# Substitutions in a nanobody against a putative pterin-4-alpha-carbinolamine dehydratase

The target is a putative pterin-4-alpha-carbinolamine dehydratase.

Target sequence: MPQDAKLSAEEIAHALEPLPGWEVKAGKLHKEYRFPDFSRAMGFMVTSAFAIEAMNHHPEWCNVYNRVTVELISHDVGGITRRDVRLAAKLEETAQKML

Starting nanobody, numbered sequentially rather than by an antibody scheme: QVQLVESGGGLVQAGGSLRLSCAASGNGFIIDIGGWYRQTPGSQRELVATIFLTTDNKAGNTNYVDSVKGRFTISGDNAKNTVYLQMSSLKPEDTAVYYCNLLVDNLRTKTWYDYWGQGTQVTVSS

All structures and binding effects here come from computation, not measurement.

## W112Y

The starting design is the first baseline. Its CDR3 residue W112 rests against target L7, A15, R82 and V85. Does W112Y hurt binding?

Result: Yes, predicted binding falls sharply. The mutant has no reliably modelled position on the target. Tyrosine's hydroxyl may be a poor match for this largely nonpolar patch.

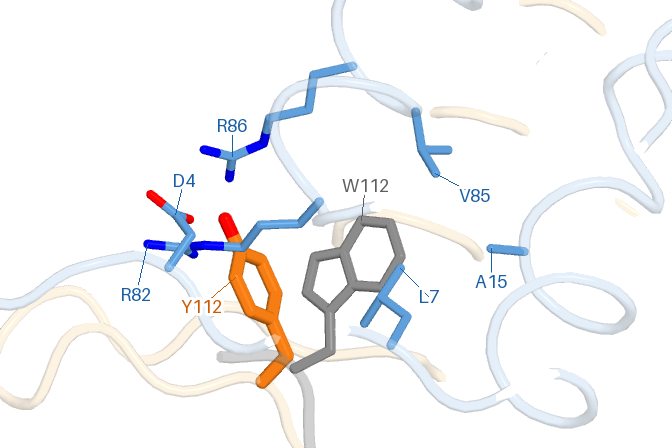
W112Y laid onto the baseline pose near target L7, A15, R82 and V85, with the old side chain gray, the new one orange and target residues blue. Only one of the repeated predictions is pictured each time, with dashes for its possible hydrogen bonds; the description keeps to bonds found in a majority of the models.

## F52L/D114G

In CDR2, F52 lies against target P18, V85, R86 and A89, while D114 in CDR3 grazes target H14. Does F52L/D114G make a better binder?

Result: No, it is predicted to make a much worse one. No convincing complex forms. Losing the aromatic ring is a plausible cause, though glycine could also loosen CDR3.

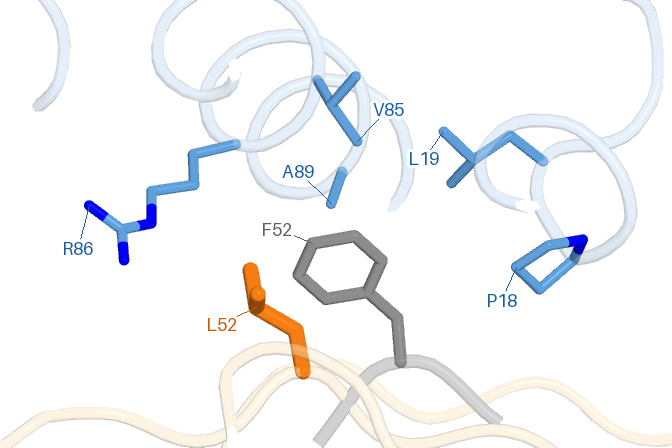
F52L with target P18, L19, V85, R86 and A89.

## R108V

R108 in CDR3 only brushes target P2. Suppose you are deciding whether to order R108V: does it bind better or worse than the baseline?

Result: Neither; predicted binding is about the same. Valine also brushes P2, suggesting that this position contributes little. Binder Y37 loses its hydrogen bond and packing with target H14 at no evident cost. The baseline stays.

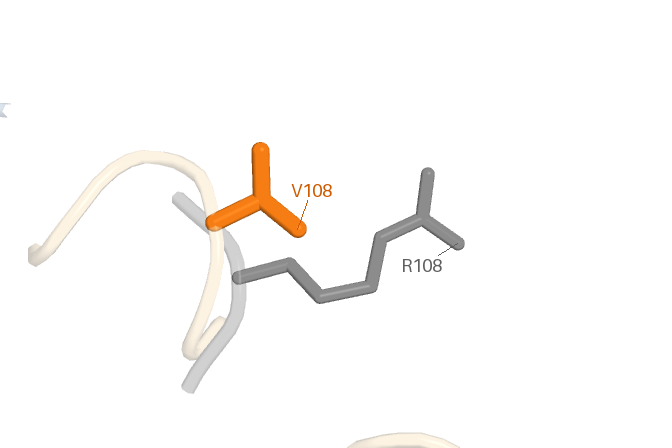
R108V, with no target residue near enough to draw.

## N101V

N101 in CDR3 hydrogen-bonds to target H14. Does N101V retain, exceed or fall short of the baseline's binding?

Result: It falls far short in the prediction, and its placement becomes uncertain. Valine's side chain cannot form hydrogen bonds, so the lost polar link to H14 probably matters.

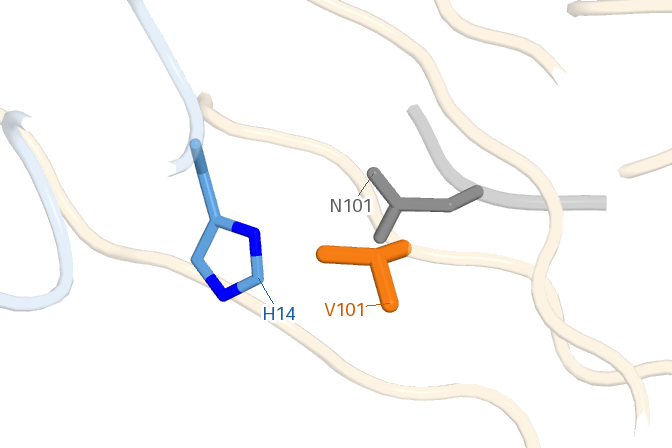
N101V with target H14.

## L107I

L107 in CDR3 makes no consistent contact with the target. Should L107I be considered a downgrade?

Result: No, it is predicted to be a lateral move. Isoleucine makes no lasting contact either, which likely explains the tolerance, although binder Y37 stops resting against target H14. The substitution is not kept.

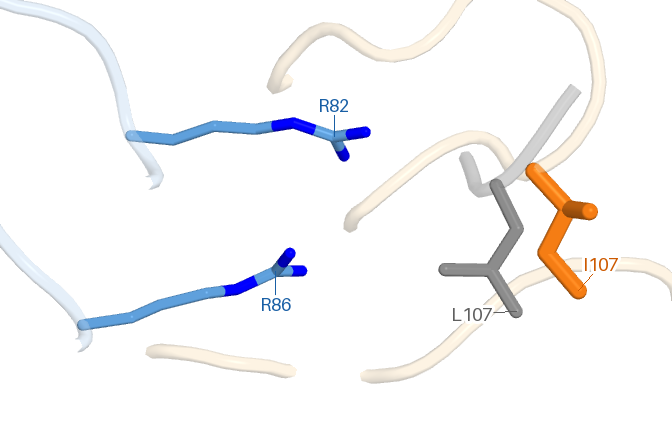
L107I with target R82 and R86.

## I30Y/D105E

I30 in CDR1 skims target R86, while D105 in CDR3 forms salt bridges with target R82 and R86. Would I30Y/D105E bind more weakly than the baseline, or more strongly?

Result: Much more weakly, by prediction, with no dependable binding arrangement. Glutamate keeps the charge, but its extra length may misalign the salt bridges. The bulky tyrosine could also be responsible.

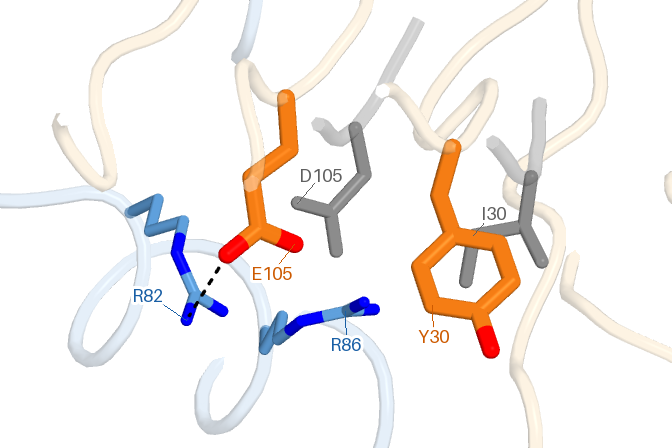
D105E and I30Y with target R82 and R86.

## T50P/T55H/R108W

In CDR2, T50 sits against target E17 and P18, and T55 has no regular partner. Binder R108 brushes target P2. Does T50P/T55H/R108W hurt binding?

Result: Yes, it badly hurts predicted binding. The mutant cannot be placed with confidence. Proline may distort the backbone at the start of CDR2, but its effect cannot be separated from the others.

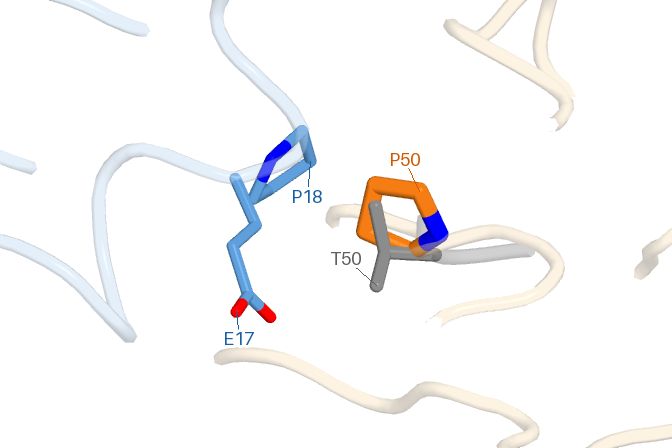
T50P laid onto the baseline pose, with target E17 and P18.

## T50S/T111R

Binder T50 contacts target E17 and P18, while T111 in CDR3 lightly touches target A5 and R82. Does T50S/T111R make a better binder?

Result: Yes, it is predicted to, and it becomes the baseline. S50 keeps the P18 contact, and R111 touches the target as lightly as threonine does. Binder I33 now reaches target P18 and framework L47 reaches target E17, while binder Y37 releases target H14. Removing a methyl group may let the surfaces settle differently, but neither substitution can be credited alone.

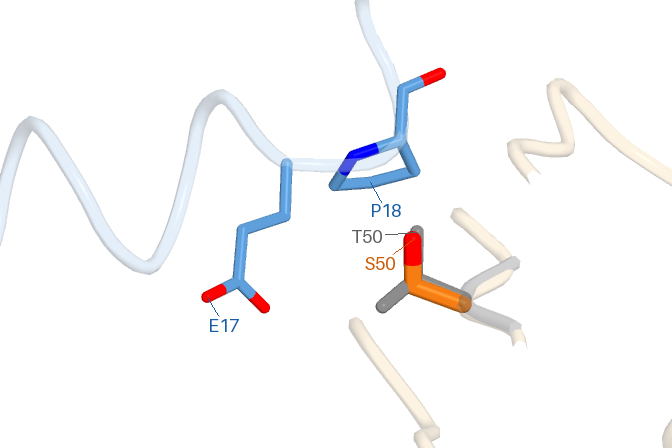
T50S with target E17 and P18.

## F52L

Binder F52 spans target P18, in a loop, and V85, R86 and A89, on a helix. If you order F52L alone, does it bind better or worse than the baseline?

Result: Worse; predicted binding drops steeply, leaving no well-defined complex. Leucine is hydrophobic too, so the site seems to need the breadth of the flat ring.

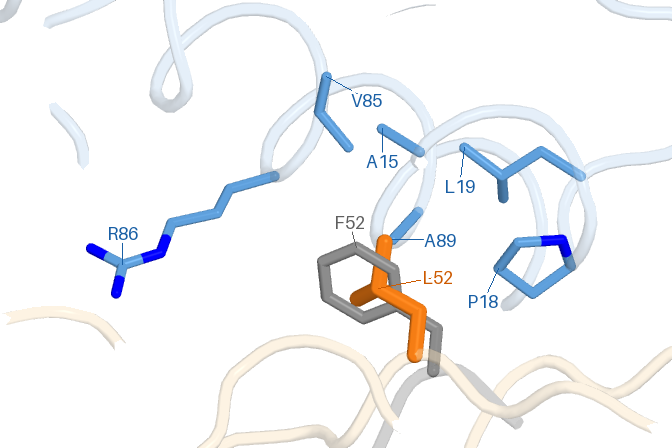
F52L with target P18, V85, R86 and A89.

## S50T/F52L/D114F

Binder S50 touches target P18, binder F52 links P18 to the target's V85–A89 stretch, and binder D114 grazes target H14. Does S50T/F52L/D114F retain, exceed or fall short of the baseline's binding?

Result: Its computed binding falls far short. T50 regains target E17 and F114 lies against target E11 and H14, but L52 holds only P18 and A89. Binder L47 and N63 lose contact with target E17 and P20, respectively, and binder K110 loses its backbone hydrogen bond to target R82. Given its effect alone, F52L is the likeliest cause.

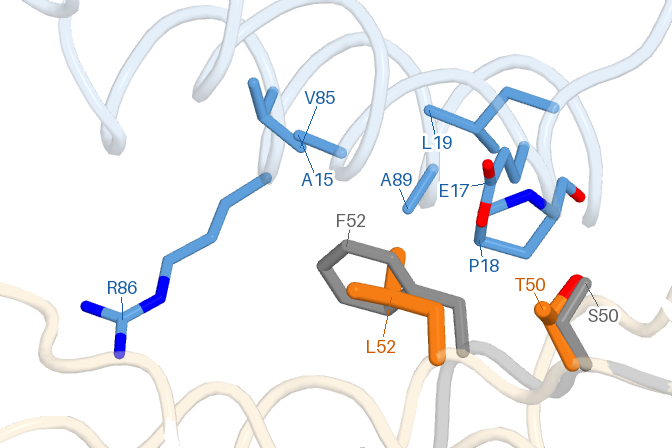
F52L and S50T with target E17, P18, V85, R86 and A89.

## I33V/W112L/D114I

I33 in CDR1 meets target A15 and P18. Binder W112 covers target L7, A15, R82 and V85, and binder D114 just reaches target H14. Should I33V/W112L/D114I be considered a downgrade?

Result: No, it is a predicted upgrade and the new baseline. V33 keeps its partners, L112 retains L7 and R82, and I114 lies along target E10, E11 and H14. Binder F52, L103 and D105 gain packing with target L19, A15 and R82, respectively. Losses include the hydrogen bonds from binder Y37 to target E17 and binder K110 to target R82.

Replacing a negative charge near the target's glutamates with a nonpolar side chain may help, though the substitutions are not tested separately. In this combination, position 112 needs no aromatic ring.

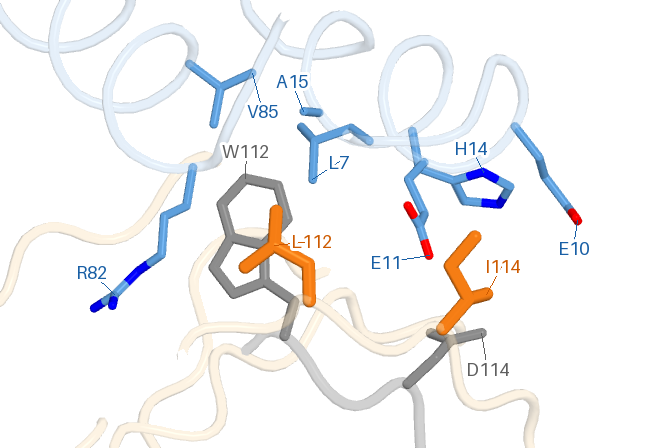
W112L and D114I with target L7, E10, E11, H14 and R82.

## F52L/T54L

Binder F52 now contacts target P18, L19, V85, R86 and A89, while T54 in CDR2 skims target E93. Would F52L/T54L bind more weakly than the baseline, or more strongly?

Result: Far more weakly, the prediction says. L54 reaches A89, but L52 gives up V85 and R86. Binder N61 loses target L19 and its hydrogen bond to the A89 backbone, and binder S50 loses a contact with target E17. Again, leucine seems unable to span the site.

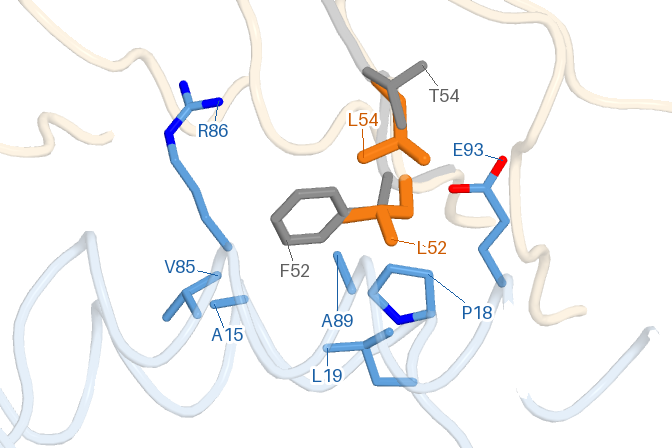
F52L and T54L with target P18, V85, R86, A89 and E93.

## D32M

D32 in CDR1 forms a salt bridge with target R86. Does D32M hurt binding?

Result: No, it helps predicted binding and is carried forward. Methionine rests against R86, with no other contacts changing. Arginine has a nonpolar stem as well as a charged tip. With binder D105 already pairing with that charge, packing may be worth more here than another carboxylate.

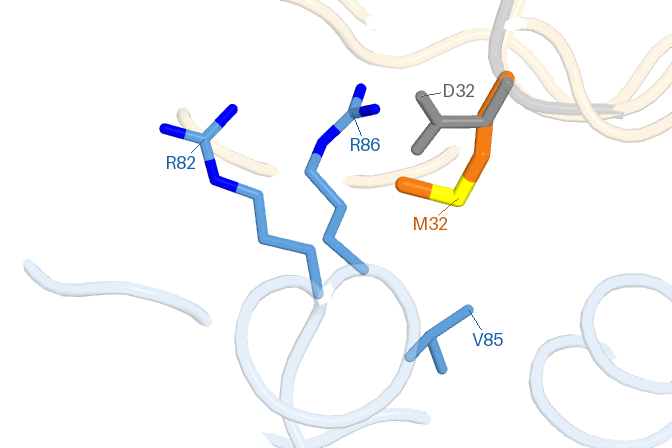
D32M with target R82, V85 and R86.

## M32G

Binder M32 leans on target R86. Does M32G make a better binder?

Result: No, a worse one by prediction, so M32 stays. Glycine makes no consistent target contact. This suggests that methionine's packing is useful in itself, although glycine may also make CDR1 too flexible.

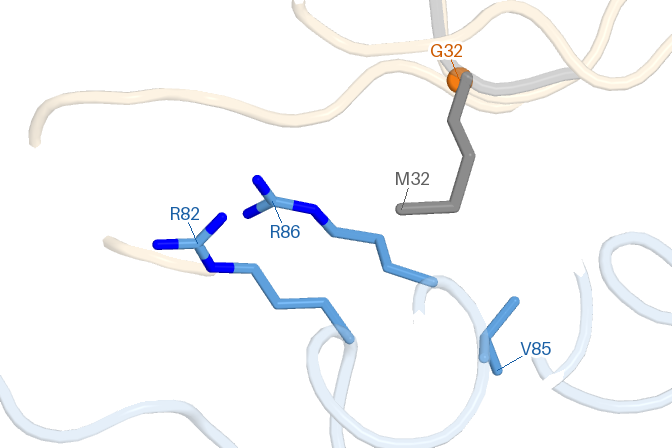
M32G with target R82, V85 and R86.

## D105I

Binder D105 sits against target R82 and forms salt bridges with it and target R86. If you order D105I, does it bind better or worse than the baseline?

Result: Much worse; predicted binding drops, and no trustworthy pose remains. Isoleucine cannot pair with either arginine, so charge appears to matter here in a way that it does not at binder position 32.

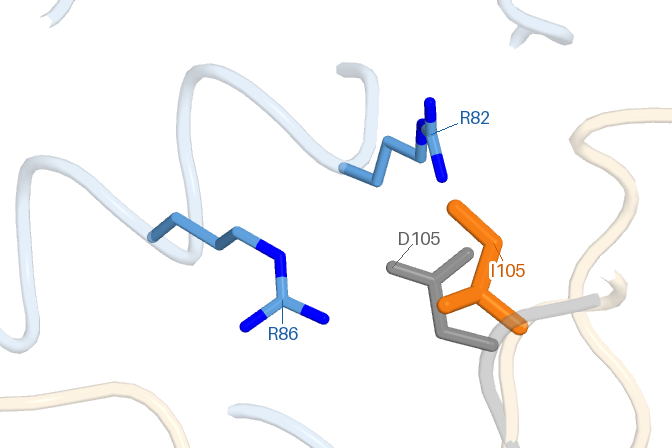
D105I laid onto the baseline pose, with target R82 and R86.

## I51V

I51 in CDR2 makes only glancing contact with target P18. Does I51V retain, exceed or fall short of the baseline's binding?

Result: It is predicted to retain it. Valine's contact with P18 is equally slight, so the missing carbon probably matters little. The baseline is unchanged.

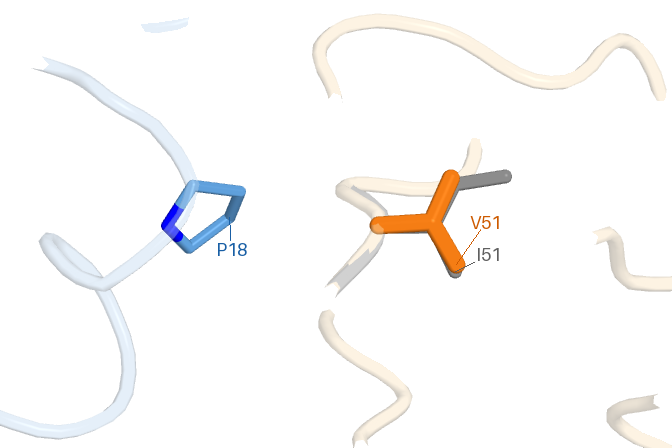
I51V with target P18.

## The final design

The best design carries D32M/I33V/T50S/T111R/W112L/D114I. It has a confidently modelled interface and is predicted to bind far better than the starting nanobody.

Final sequence: QVQLVESGGGLVQAGGSLRLSCAASGNGFIIMVGGWYRQTPGSQRELVASIFLTTDNKAGNTNYVDSVKGRFTISGDNAKNTVYLQMSSLKPEDTAVYYCNLLVDNLRTKRLYIYWGQGTQVTVSS

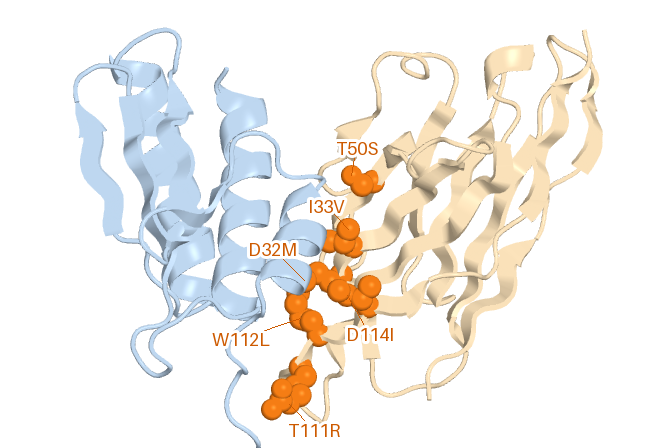
The whole final complex, with the target pale blue, the binder pale orange and side chains that differ from the start as orange spheres.

## What this target wants from a binder

The predictions favor phenylalanine at binder position 52, spanning target P18 and L19 and the helix bearing V85, R86 and A89. They also favor aspartate at 105, pairing with target R82 and R86, and asparagine at 101, hydrogen-bonding to target H14.

Around these anchors, they favor nonpolar packing, most clearly methionine at binder position 32 against target R86. Other choices are supported only in combination: valine at 33 against target A15 and P18, leucine at 112 against target L7 and R82, isoleucine at 114 along target E10, E11 and H14, and a small serine at 50 beside target E17 and P18.

The predictions argue against aliphatic replacements at binder positions 52, 101 and 105, tyrosine at 112 and glycine at 32. Proline at 50 and glutamate at 105 are also suspect, though neither is tested alone.